The target is a regulatory protein from Bacillaceae, or possibly one domain of it. Its binding site consists of an exposed β-strand and the loops and helices around it.

Target sequence: MNSYLTVKDLLQRKHFENIEVIAGKEGLSRLVKWVHVVDVTKIRNLLNGNELILSTGLAWKEDKAMFLSVVEQLIESQASGLCIEIGTYTTFLPEEIIELANEQQFPIILF

The starting design, a 69-residue minibinder: DREEKELEAFRDYVDRMFNEDGDGFSIEAWPGRNKNGERIFVAKVTSPEGKVVFMSFYPKDDPTLSLEQ

A model of the two together, with the target as the first chain:
């Protein structure tokens, strides 16, 4: 039975009222089975598909190659999206990460 | 008990995430372990319509809402 919320459903919670979907908007209908609150760069071992990852992003946001690696791991494992909880200092995503997320319809959300 | 306080803090975090406006989500929370054997907190969140999402949080040295045991 397919009784799961979508990424869009989760983002409609008031908790997420001040978010920005910066890439992969076409993927907002992806189903979410798990929400993992995690801040690690070796995430592949935690994934079985349909995960929305909530992270601070501090572990990789200043390292473009590491950030790209995390996004690639999420996409390869068919995760449903990535929410990065950030302060006022990081609102930019490297263009190649935006292009990859858009191509793969993988939502990346800042909040 | 520290674990009980940390679990309640996690449950409250999940409750606020889903029920801030009284949306009626049912929340069950417990301590557990991931497939790597690391201690985590887990919640099962059920919408009024019966849709389910599971949420996990990895505690670490900081006892509340941390990413490591």
């Amino acid at each position: 039975m397919n009784s799961y919320l979508t990424v869009k459903d989760l983002l409609q919670r008031k908790h997420f009222e001040n978010i920005e979907v910066i890439a992969g908007k076409e993927g907002l209908s992806r189903l979410v089975k798990w929400v993992h609150v995690v801040d690690v760069t070796k995430i592949r071992n935690l994934l079985n598909g349909n995960e929305l990852i909530l992270s601070t992003g501090l572990a990789w946001k200043e390292d473009k190659a590491m950030f790209l690696s995390v996004v690639e791991q999420l996409i390869e494992s068919q995760a449903s999206g990535l929410c990065i909880e950030i302060g006022t200092y990081t609102t930019f995503l490297p263009e190649e990460i935006i292009e990859l997320a858009n191509e793969q319809q993988f939502p990346i959300i800042l909040f | 008990d520290r674990e009980e306080k940390e679990l309640e803090a996690f449950r409250d975090y999940v409750d606020r995430m889903f029920n801030e406006d009284g949306d009626g989500f049912s929340i069950e929370a417990w301590p557990g372990r991931n497939k790597n054997g690391e201690r985590i907190f887990v919640a099962k969140v059920t919408s009024p319509e019966g849709k389910v999402v599971f949420m996990s949080f990895y505690p670490k040295d900081d006892p509340t809402l941390s990413l490591e045991q």

The binder's third strand pairs with the target backbone around K33 to V37. Its first helix and the following loop lie against target R13 to F16, and its second helix sits near target D39. All structures and outcomes here come from computation, not from measured affinities. Substitutions are always in the binder, and each design is compared with the parent sequence, the best one so far.

Q: What does M17T+K51M+F54I do?

A: It is predicted to be severely damaging. In the parent, helix residue M17 lies against target H15 and F16, while strand residues K51 and F54 meet target S3 to L5 and W34, respectively. The variant has no reliable pose, so the loss cannot be traced to any one substitution.

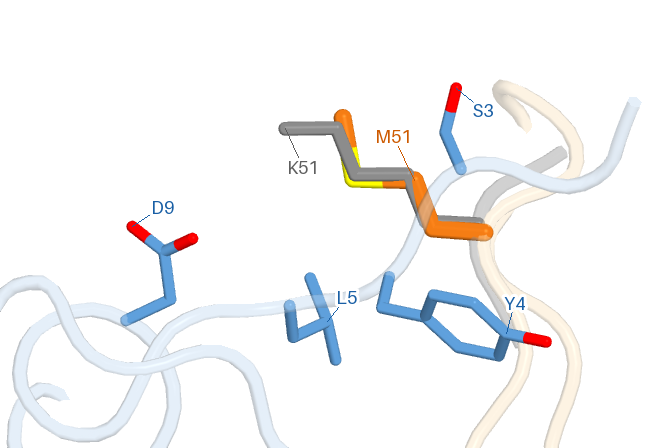
K51M is shown near target S3, Y4, L5 and D9, with the old side chain gray, the new one orange and target residues blue. Only one of the repeated predictions is pictured each time, with dashes for its possible hydrogen bonds; some don't hold up in repeat predictions, and the text doesn't count them.

Q: How does Y13Q+F18P+L67E fare?

A: Predicted affinity falls sharply, and again no dependable pose emerges. Y13 only grazed the target, but F18 rested on target L10 and R13, and L67 on target D39. Proline may disrupt the first helix, and glutamate may be repelled by D39, though neither idea is tested alone.

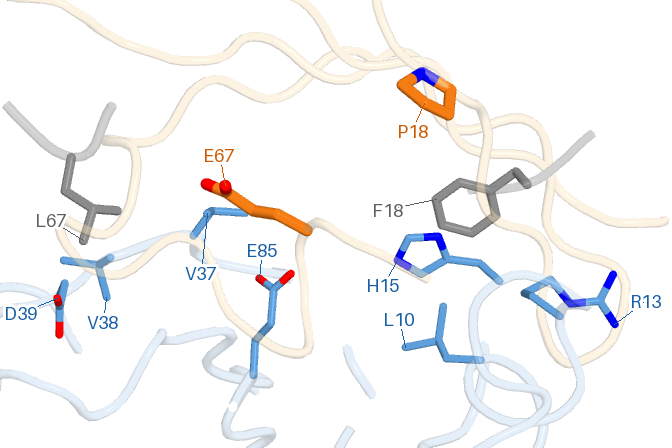
F18P and L67E, laid onto the earlier pose, appear with target L10, R13, V38 and D39.

Q: What follows from D23E+V52M?

A: The pair is predicted to be tolerated, and the parent stays. Loop residue 23 loses its salt bridge to target R13. On the strand, M52 keeps the backbone hydrogen bond to target S3, adds one to L5 and touches Y4. Either the salt bridge matters little or the gains offset it.

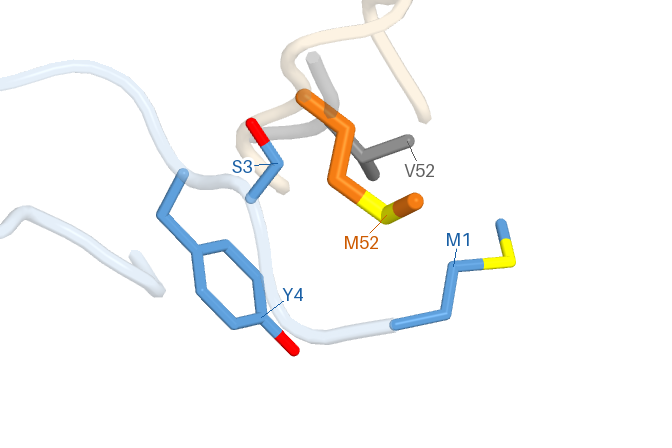
V52M is shown beside target M1, S3 and Y4.

Q: What about P63A+E68I, both in the second helix?

A: This is a better predicted binder and becomes the parent sequence. P63 made no lasting contact, whereas A63 rests on target L58. Binder T64 now reaches target V38 and D39, and binder Y13 settles against target H15. Removing proline may help the helix seat itself, but E68I could also contribute, although neither residue at 68 holds a contact.

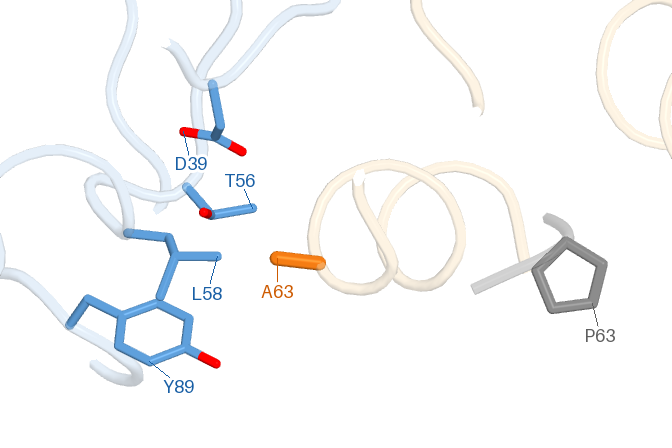
P63A is shown with target D39, T56, L58 and Y89, with the old binder laid onto the new pose.

Q: How does the third strand respond to V52T+F54N+F57M?

A: Predicted affinity is essentially unchanged, so the parent remains. T52 still bonds to target S3, and M57 covers target V37 as phenylalanine did. N54 retains the backbone pairing with target K33 and V35, still touches W34 and adds a hydrogen bond to the K33 backbone. Aromatic rings at 54 and 57 therefore seem optional.

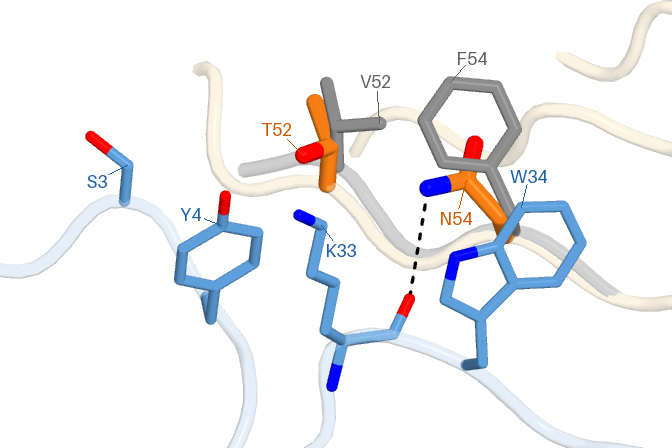
F54N and V52T appear with target S3, Y4, K33 and W34.

Q: What is the effect of V52G+S56T+D61H?

A: It is neutral in silico and is not kept. G52 bonds to the backbone of target S3 and L5, suggesting that this position needs no side chain. T56 preserves serine's hydrogen bond to target H36. Loop residue H61 bonds to the target D39 backbone and touches V40, both only grazed before, but binder V42 loses target W34.

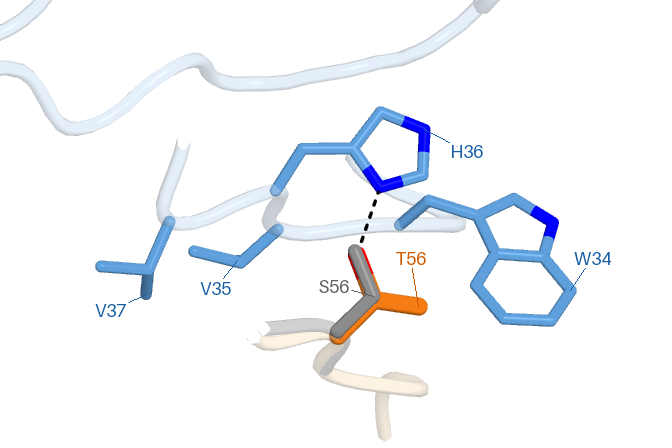
S56T is shown against target W34, V35, H36 and V37.

Q: What happens with A63S+L67I?

A: Both together are predicted to be tolerated, leaving the parent in place. S63 only brushes target L58, where alanine sat firmly. Residue 67, which in this parent touches target T56 and E85, shifts to V37, S55 and T56 as isoleucine. One hydrophobic side chain appears able to stand in for the other.

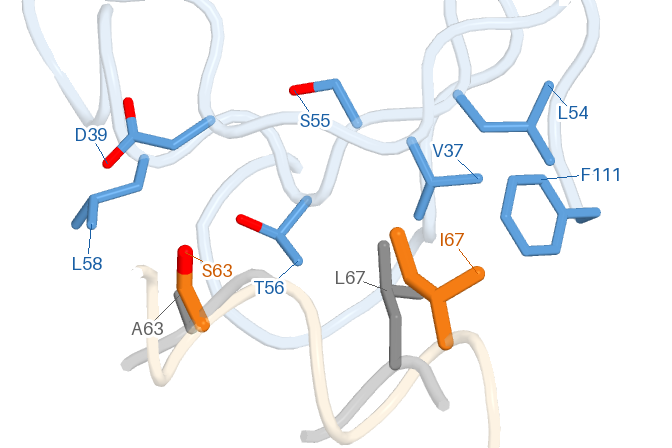
L67I and A63S appear with target V37, S55, T56 and L58.

Q: Where does E20W+N36D+V53E lead?

A: It gives a much poorer predicted binder. In the loops, W20 still lies on target K14, and D36 gives up only glancing contacts with target N45 and L46. V53 nestled among target L5, V32 and W34, but E53 keeps only L5, and the neighbouring backbone bond to target S3 disappears. A charge in this hydrophobic patch is the likeliest cause.

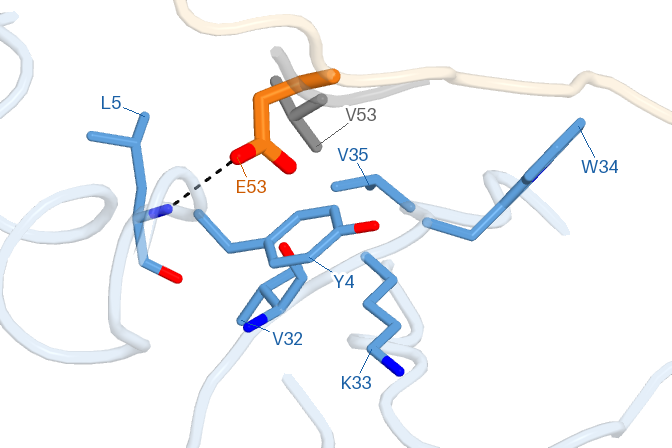
V53E is shown among target L5, V32, W34 and V35.

Q: How does V53I+Y58N+T64F compare?

A: It performs about level with the parent in silico and is not adopted. I53 finds hydrophobic partners in target L10, V32 and V35. N58 loses tyrosine's backbone bond to target V37 and its contact with V38, while F64 spreads beyond target V38 and D39 to V37, S55 and T56. These changes may cancel out.

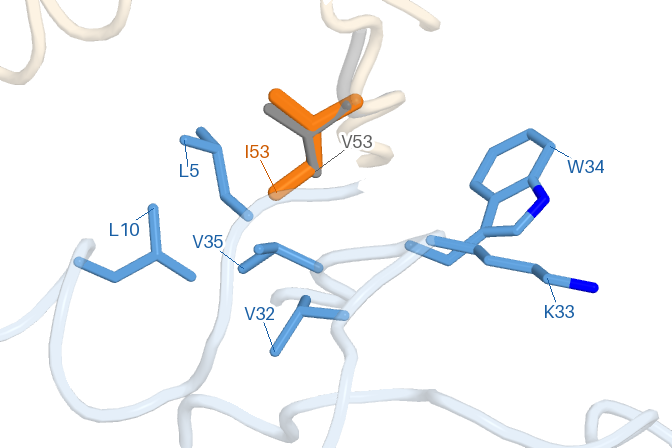
V53I is shown with target L5, L10, V32 and V35.

Q: What comes of F54L+S56N?

A: The pair is predicted to impair binding. Both residues keep their backbone pairing and their contact with target W34, and N56 still bonds to target H36. Binder V42 loses W34, but that also happened in a tolerated design, so the contacts do not explain the decline.

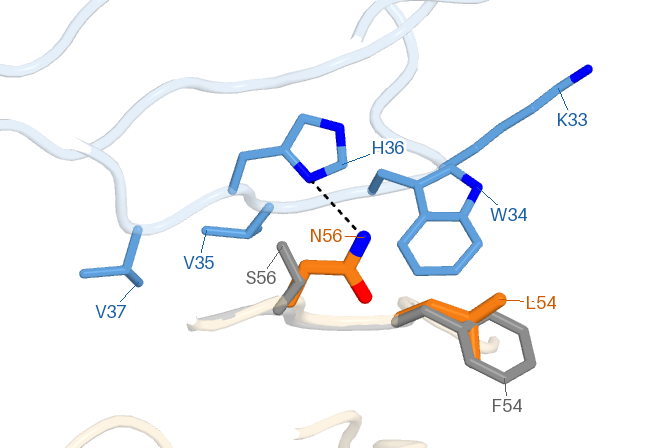
S56N and F54L appear along target K33 to V37.

Q: What does F25W+S56A change?

A: Predicted affinity holds steady, and the parent is retained. Loop residue W25 keeps target R13 and also reaches L5. A56 cannot hydrogen-bond to target H36 through its side chain, but binder Y58 takes up that role. The serine hydroxyl seems dispensable, at least with this replacement available.

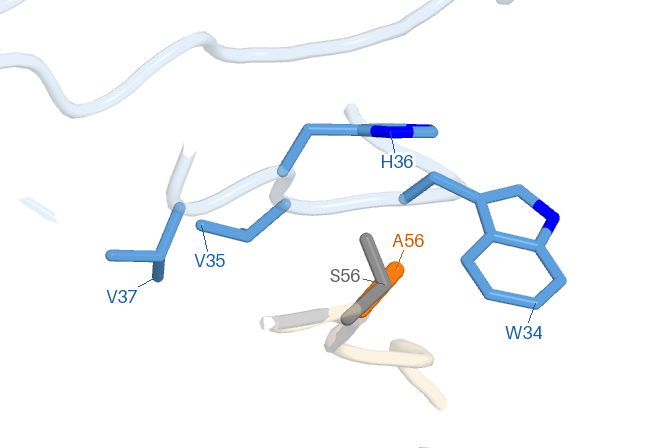
S56A is shown beside target W34, V35, H36 and V37.

Q: What is the result of A9M+Y58N?

A: Predicted affinity rises, and this becomes the parent sequence. Position 9, in the first helix, has no steady target contact before or after. N58 again gives up the bond to target V37 and the contact with V38, so the contacts offer no explanation. Y58N appeared earlier in a neutral design, but with different partners, which leaves the credit unassigned.

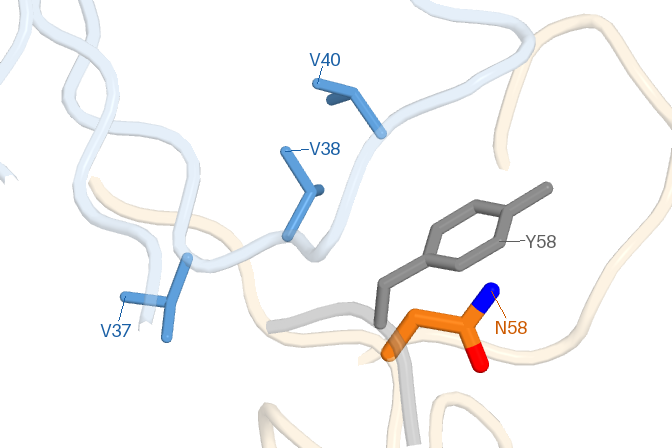
Y58N is shown near target V37, V38 and V40.

Q: How does M17Q+K51I perform?

A: It underperforms in silico. Q17 keeps target H15 but loses F16, plausibly because an amide suits that ring less well than methionine does. I51 keeps target Y4 and L5 but loses S3. Binder V52 also loses its bond to target S3, and binder V53 its contact with target V32, suggesting a loosened strand.

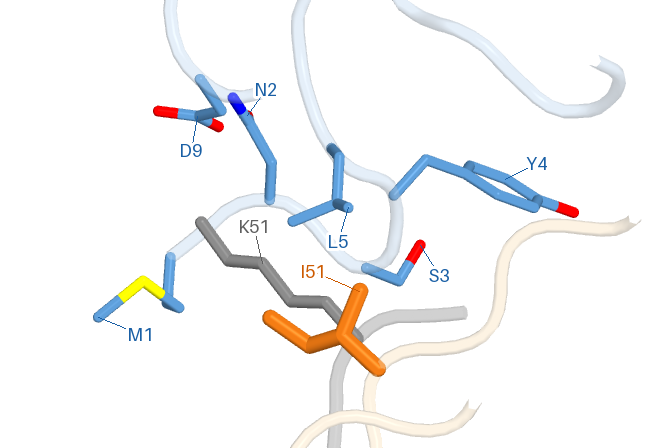
K51I appears with target S3, Y4, L5 and D9.

Q: What does V52E+D61Q+S66R bring?

A: It is predicted to be advantageous and becomes the parent sequence. E52 keeps the backbone bond to target S3. Where D61 only skimmed target V38 and D39, Q61 rests on D39 and bonds to its backbone. R66, replacing a serine with no steady contact, forms a salt bridge with target E85 and touches T88, while binder L67 gains target F111. Removing a negative charge near D39 and adding a positive one near E85 may both help.

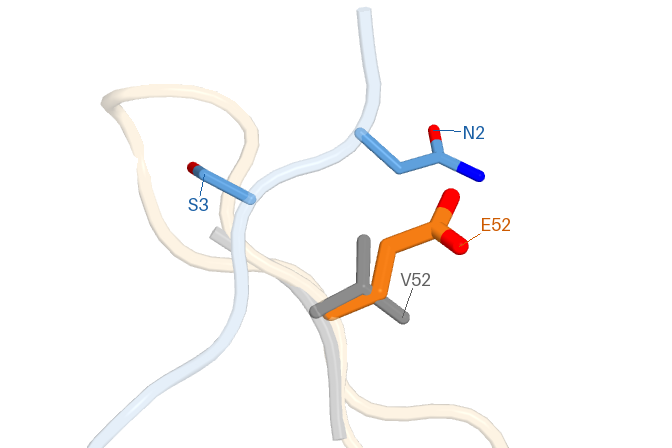
V52E is shown beside target N2 and S3.

Q: What happens with M17F+K51L+L67V?

A: Predicted affinity falls steeply. F17 adds target R13 and L54 to methionine's contacts, and L51 still touches target S3 and L5. However, the shorter V67 loses target T56, E85 and F111, and the binder's bonds from E52 to target S3 and from Q61 to target D39 vanish. Lost reach at 67 is a plausible cause, though the other substitutions may share the blame.

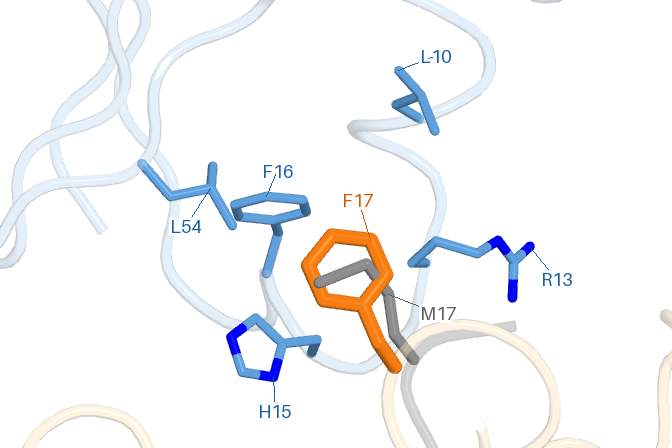
M17F appears with target R13, H15, F16 and L54.

Q: How does the third strand take V53W+F54M+S56V?

A: The combination is predicted to impair binding severely, and no trustworthy pose remains. In the parent, all of these residues touch target W34, and 54 and 56 supply the central backbone pairing. Tryptophan may be too large for a space that accepts valine or isoleucine, but this is not isolated.

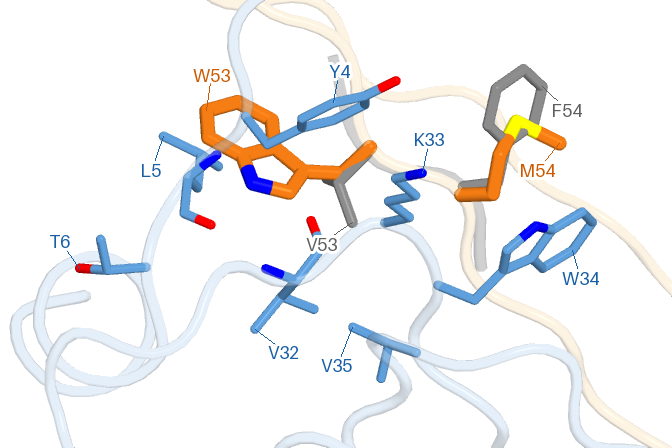
V53W and F54M, laid onto the earlier pose, appear with target L5, V32, W34 and V35.

Q: What does F18Y+A63V do?

A: The result is a far poorer predicted binder. Y18 still meets target L10 and R13, and V63 still meets target T56 and L58. Elsewhere, binder D21 loses its bond to the target K14 backbone, and binder R66 loses target T88. These modest changes hardly explain so large a drop, although the added hydroxyl or the branched valine could fit poorly.

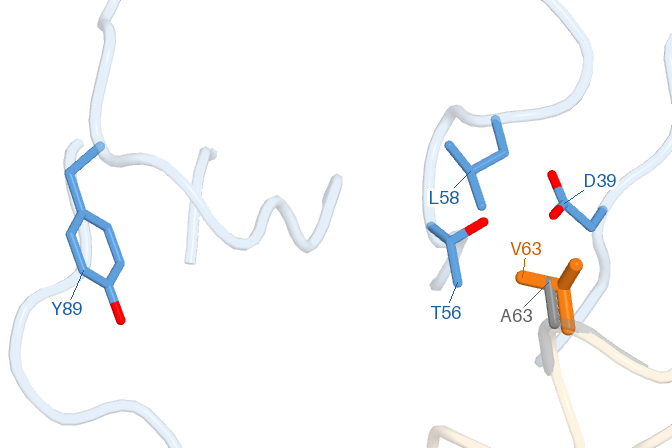
A63V is shown with target D39, T56, L58 and Y89.

Q: How does E52G+A63L fare?

A: It is predicted to be damaging. G52 bonds to the backbone of target S3 and L5, as it did in a tolerated design. L63 keeps target T56 but trades L58 for D39, and the binder's Y13 and D21 lose hydrogen bonds to target H15 and K14. Suspicion falls on the bulkier residue at 63, although glycine was tolerated in a different parent.

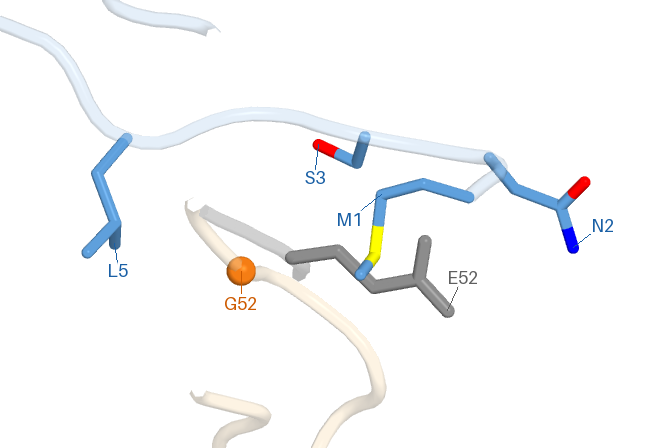
E52G appears with target M1, N2, S3 and L5.

The best design overall carries A9M+V52E+Y58N+D61Q+P63A+S66R+E68I. It is a far better predicted binder than the starting design, and its interface is modelled with confidence.

Final sequence: DREEKELEMFRDYVDRMFNEDGDGFSIEAWPGRNKNGERIFVAKVTSPEGKEVFMSFNPKQDATLRLIQ

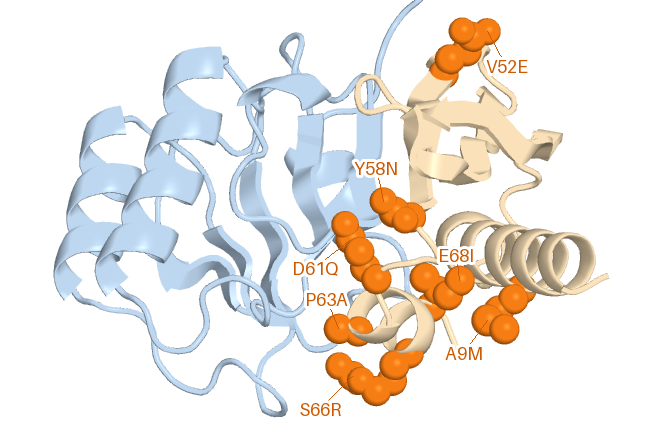
The final complex is shown with the target pale blue, the binder pale orange and side chains that differ from the start as orange spheres.

The predictions favor a binder whose third strand pairs with the target backbone, through position 52 to target S3 and through 54 and 56 to target K33, V35 and V37. Side-chain identity matters little at binder position 52, and neither 54 nor 57 seems to need a ring. Position 53 is best served by valine or isoleucine in the hydrophobic patch around target V32, and position 56 by serine, threonine or alanine.

On one flank, the predictions favor keeping binder M17 against target H15 and F16, F18 against target L10 and R13, and K51 beside target S3 and L5, since every design that changed them did worse. On the other, they favor a small residue at 63 near target L58, glutamine at 61 beside target D39, arginine at 66 facing target E85, and leucine or isoleucine at 67 near target T56.

They disfavor charge or great bulk at 53, residues larger than alanine or serine at 63, and valine or glutamate at 67. Because every substitution was tested alongside others, each of these preferences remains an inference.